Reading an antibody interface with a DUF4325 protein

The target, a DUF4325 domain-containing protein from Cyclobacteriaceae: MLIRVAHIVKETFTNQAGHDFYLHLKEVLKKGETIEVSFKDASAPSSSFLNSSFGALIEEIGLQEFLSLVKPRELTPTQAQMLKYYIQGFKSDSTKH

The starting antibody Fv: VH: QVQLVQSGGEVKKPGASVKVSCKASGYTSIFGPPSWVRQAPGQGLEWMGWINMFFEIPNYEQKFQGRVTMTTDTSTGTAYMELRSLTSDDTAVYYCAREYDDSGDGPARYFEEVWGQGTTVTVSS VL: DIQLTQSPDSLAVSLGERATINCKSSQSLLNRVIGKNRLAWYQQKPGQPPKLLIYWESTRASGVPDRFSGSGSGTDFTLTISSLQAEDVAVYYCQQMGKNRKTFGGGTKVDIK

The site includes helical target residues Q64 to S68 and, farther along, A80, L83, K84, I87, Q88 and K91. Beside them lie strand residues L69 to R73 and a loop from G32 to T34.

HC and LC mark the antibody's heavy and light chains, each numbered sequentially; unmarked residues belong to the target. All structures and effects here are computed predictions of the interface, not measurements. Each mutant is compared with the template, the best design so far.

What happens with HC F54N and LC R38W?

Prediction: The calculation disfavors the pair and cannot place it reliably. In the template, HC F54 rests on P72, L75 and A80, while LC R38 forms a salt bridge with E65. Asparagine offers less nonpolar surface and tryptophan has no charge, so either could be responsible.

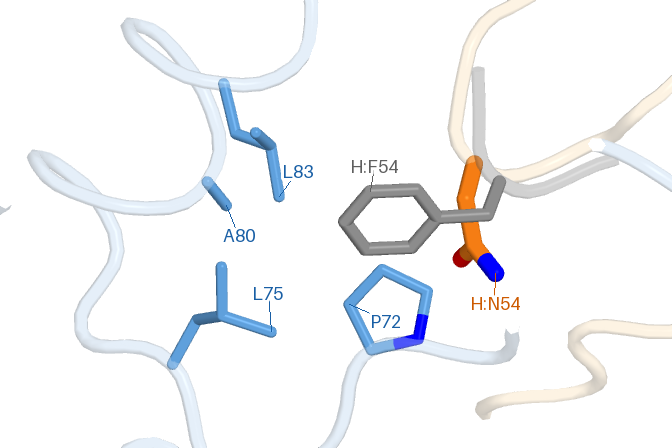
HC F54N near target P72, L75 and A80, with the old side chain gray, the new one orange and target residues blue. Dashes in these pictures mark polar contacts in a single prediction; only those that persist from model to model count as bonds in the text.

How do LC N31H and LC I34L fare?

Prediction: Together they are harmful, and the binding geometry becomes uncertain. LC N31 hydrogen-bonds to E65 and LC I34 touches L69. Both replacements alter shape in the first light-chain loop, but their effects cannot be separated.

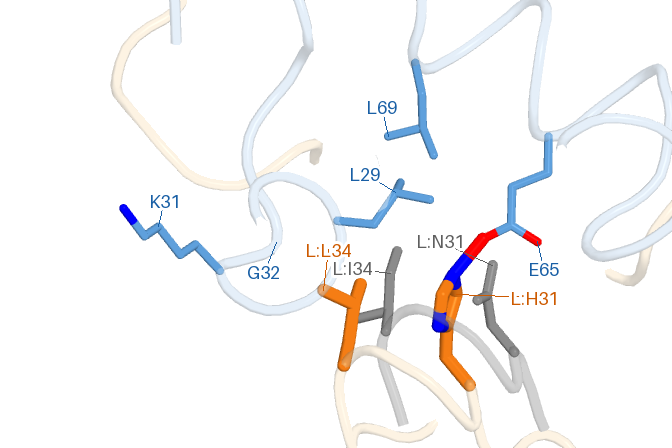
LC I34L and LC N31H near target G32, E65 and L69.

What does LC N100D do?

Prediction: It is harmless, with no real gain. The asparagine only grazes Q64, and the aspartate grazes Q64 and S92, so the new charge probably sits too far out to matter. HC F54 loses touch with L75. The template stays.

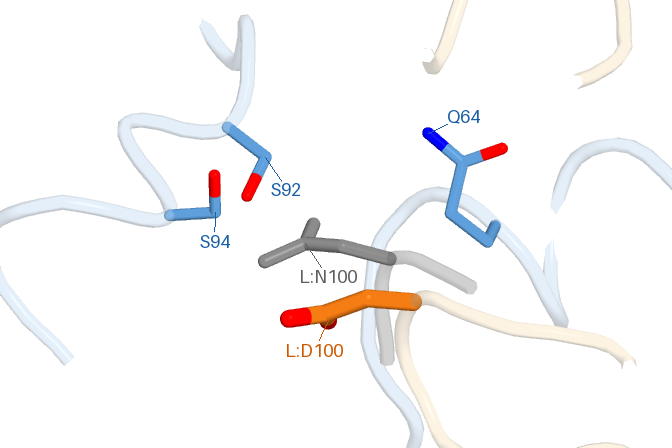
LC N100D near target Q64 and S92.

What about HC F54Y with LC I34V?

Prediction: This mutant is disfavored, with no dependable pose. Tyrosine brings a hydroxyl toward the nonpolar P72, L75 and A80, while valine shortens the side chain that meets L69. Either change might spoil the fit.

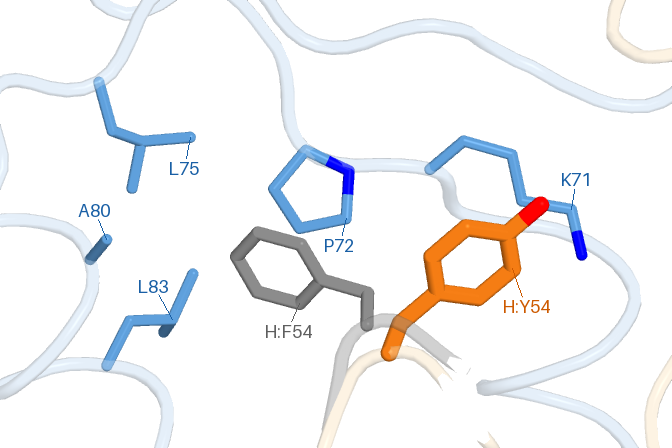
HC F54Y near target P72, L75 and A80.

How does the interface respond to HC F55K and HC E56D?

Prediction: The replacements are harmful and leave the pose in doubt. HC F55 nestles among F66, L67, P72, L83, K84 and I87, an unlikely home for a lysine charge. Aspartate keeps the charge of HC E56 but may fall short of its salt-bridge partner, K84.

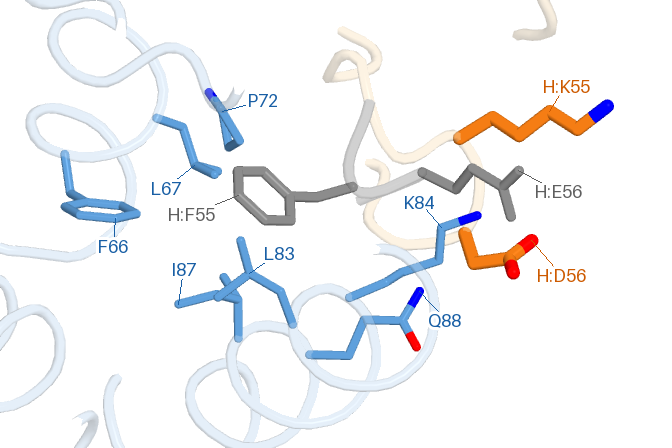
HC F55K and HC E56D, laid onto the template's pose, near target L67, K84 and I87.

What follows from HC F54R and HC F55Y?

Prediction: The calculation disfavors them and finds no convincing arrangement. Both phenylalanines lie against largely nonpolar surface, where a charge or a hydroxyl may shed water without finding a partner.

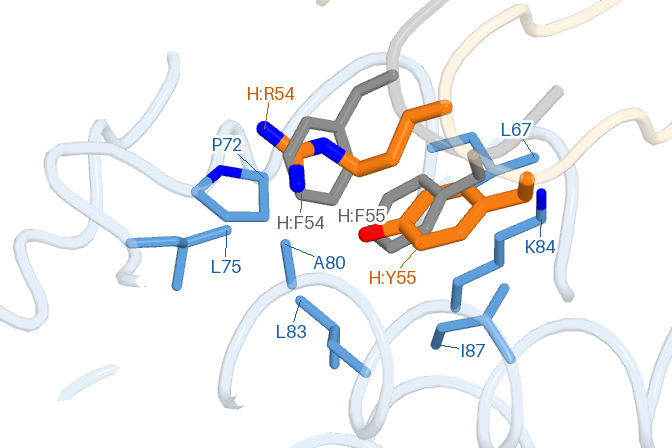
HC F55Y and HC F54R near target L67, P72, L75 and I87.

And HC F55I with HC P107K?

Prediction: The combination is harmful, and its placement is unreliable. Isoleucine is hydrophobic but may not fill the space around L67 and I87 as a flat ring does. HC P107 has no consistent contact, though removing a proline could change the third heavy-chain loop.

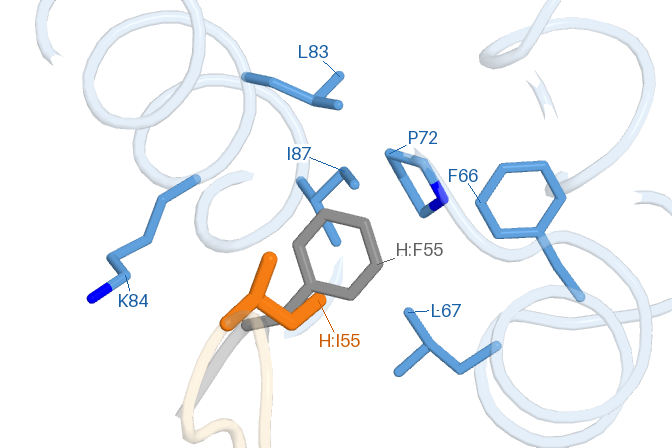
HC F55I near target L67, P72 and I87.

What is the effect of HC S103V and HC G104P?

Prediction: They are disfavored, with an unresolved pose. The original residues only brush E36, so lost contacts explain little. Proline in place of glycine may forbid a backbone shape this loop needs.

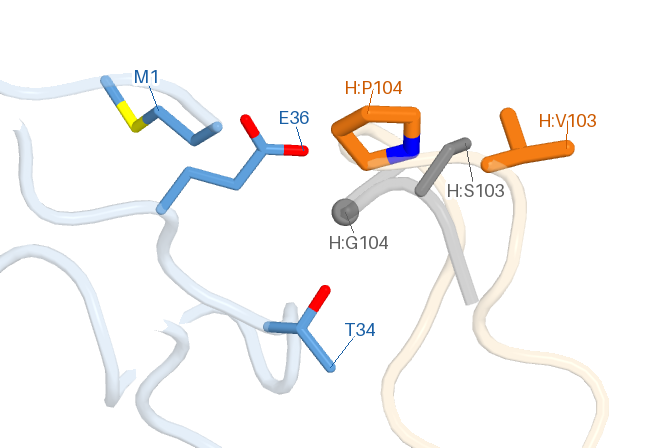
HC G104P and HC S103V near target M1, T34 and E36.

Where do HC F31Q and HC D105G lead?

Prediction: The pair is helpful and becomes the template. Neither old residue has a consistent contact. Now HC Q31 lightly meets K71 and R73, and HC G105 approaches M1, E33 and T34. Glutamine may suit its basic neighbors, and removing the aspartate may ease repulsion from E33, but neither is tested alone. Elsewhere, LC M97 gains contact with E65 and HC I57 loses L67.

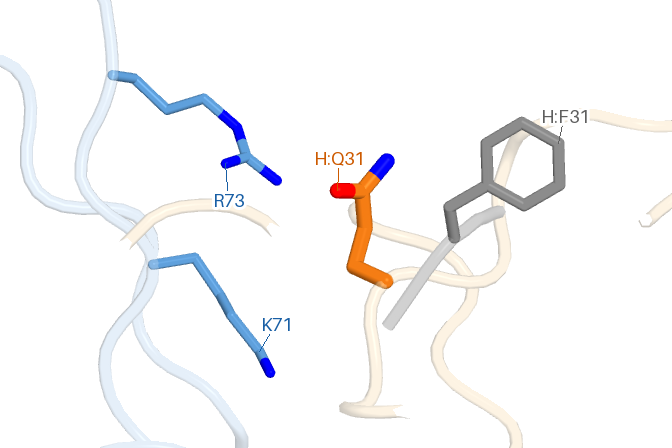
HC F31Q near target K71 and R73, with the old binder laid onto the new pose.

What comes of LC N31E and LC R38L?

Prediction: This mutant is disfavored and cannot be positioned with confidence. Both original residues make polar contacts with E65. The replacements put a negative charge near that glutamate and remove a positive one, a plausible mismatch.

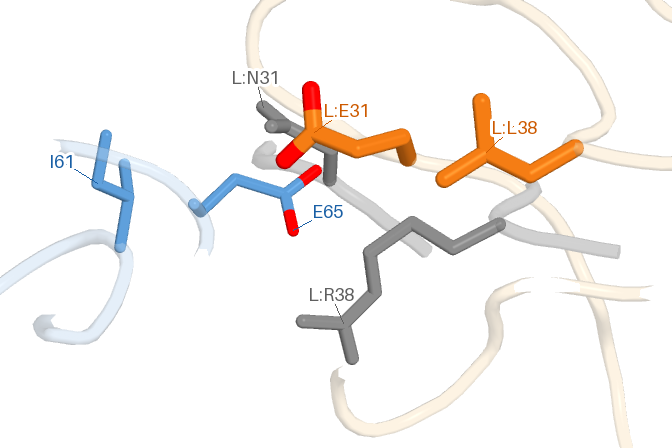
LC N31E and LC R38L near target I61 and E65.

How about HC F55L with HC G105T?

Prediction: The pair is very harmful, and no trustworthy pose emerges. Leucine may cover L67, P72, L83 and I87 less fully than the ring, while threonine could crowd or stiffen the loop beside E33 and T34.

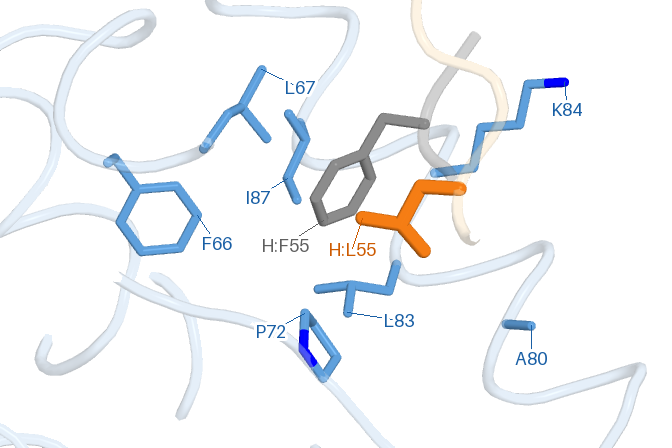
HC F55L near target L67, P72, L83 and I87.

What does HC P33L change?

Prediction: It is strongly favored and is carried forward. Proline makes no lasting contact, whereas leucine reaches S68. HC Q31 also gains a hydrogen bond to the P72 backbone, HC I57 regains L67, and HC N59 settles against Q64. Some packing is lost, that of HC Y110 and LC R38 on E65 and of LC M97 on Q64. This lone replacement earns the credit, perhaps by filling a gap and letting the heavy chain seat differently.

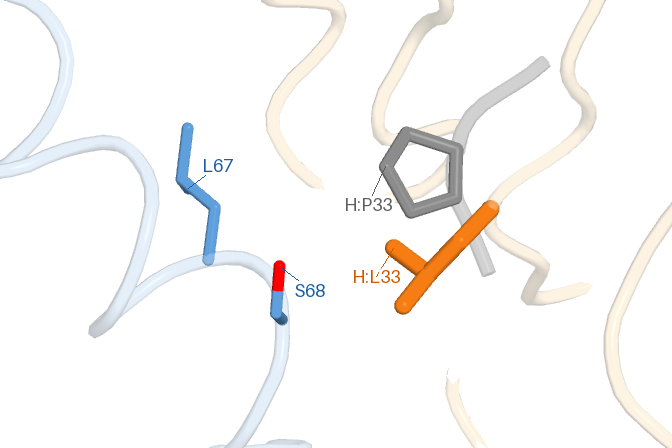
HC P33L near target L67 and S68.

How do HC P107L and LC R101G play out?

Prediction: The calculation favors them, and both join the template. HC residue 107 shifts from skimming G32, E33 and T34 to skimming K31 and G32, while LC residue 101 has no regular contact before or after. HC N59 gains a hydrogen bond to Q64, and LC V33 loses I61. The replaced residues' own contacts do not explain the gain.

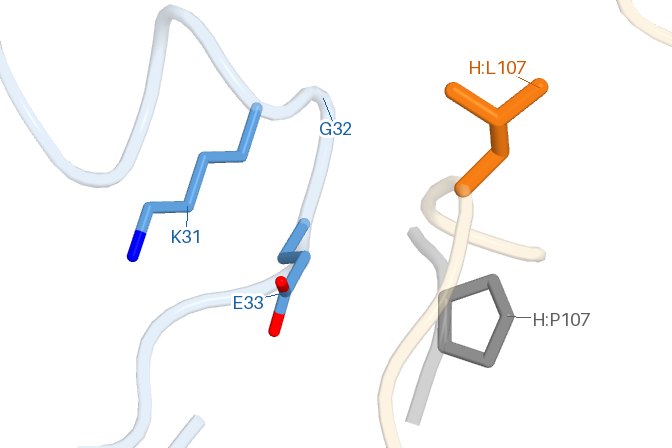
HC P107L near target K31, G32 and E33.

What happens with HC N52H and LC N31H?

Prediction: They are strongly disfavored. HC H52 still touches L67 but lacks the asparagine's hydrogen bond to its backbone, whereas LC H31 keeps the bond to E65. The hydrogen bonds from HC Q31 to R73 and from HC W50 to Q64 also vanish, as does contact between HC F55 and F66. A new salt bridge from HC D101 to K71 does not compensate. The lost backbone bond is a suspect, although LC N31H also appears in an earlier disfavored pair.

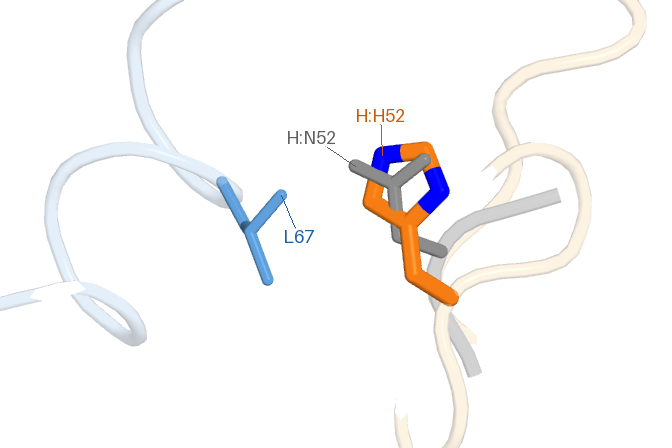
HC N52H beside target L67.

What results from HC G106V and HC L107Y?

Prediction: The pair is harmful. Light contacts with K31, G32 and E33 give way to equally light ones with E33 and T34, even as LC V33 picks up I61 and LC I34 picks up L69. The contacts offer no clear reason, though the added bulk may hinder the loop.

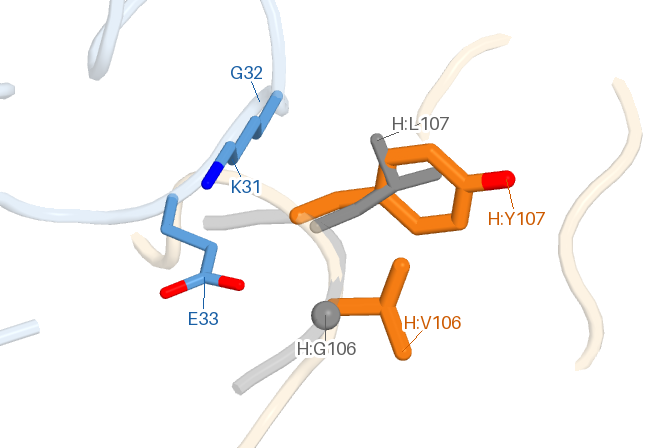
HC G106V and HC L107Y near target K31, G32 and E33.

The best design overall carries HC F31Q, HC P33L, HC D105G, HC P107L and LC R101G. The calculation favors it greatly over the start and models its interface with confidence.

Its sequence: VH: QVQLVQSGGEVKKPGASVKVSCKASGYTSIQGLPSWVRQAPGQGLEWMGWINMFFEIPNYEQKFQGRVTMTTDTSTGTAYMELRSLTSDDTAVYYCAREYDDSGGGLARYFEEVWGQGTTVTVSS VL: DIQLTQSPDSLAVSLGERATINCKSSQSLLNRVIGKNRLAWYQQKPGQPPKLLIYWESTRASGVPDRFSGSGSGTDFTLTISSLQAEDVAVYYCQQMGKNGKTFGGGTKVDIK

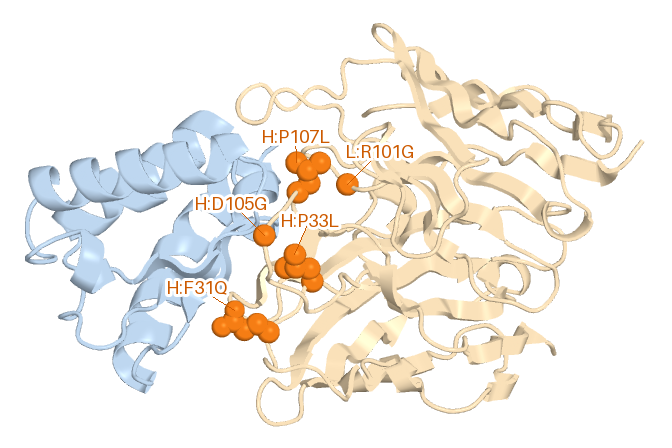
The final complex, with the target pale blue, the binder pale orange and side chains that differ from the start as orange spheres.

What does this target want? The predictions favor a hydrophobic center, with phenylalanines at HC 54 and HC 55 covering the surface from L67 and P72 to L83 and I87. HC W50 and HC I57 add packing on L67. Leucine at HC 33, against S68, is the one individually demonstrated gain in the calculations.

Around that center, the preferred model has matched polar partners. HC N52 bonds to the L67 backbone, HC Q31 to R73 and the P72 backbone, and HC W50 and HC N59 to Q64. HC E56 and HC E99 pair with K84 and K71, while LC N31 and LC R38 hold E65. In the third heavy-chain loop, HC S103 bonds to E36 and the HC A108 backbone to that of G32.

The predictions argue against replacing either phenylalanine, even conservatively, against removing the partners of E65 or the L67 backbone, and against trading the glycines at HC 104 to 106 for bulkier or stiffer residues. All these warnings come from paired replacements, so the blame at any one position remains an inference.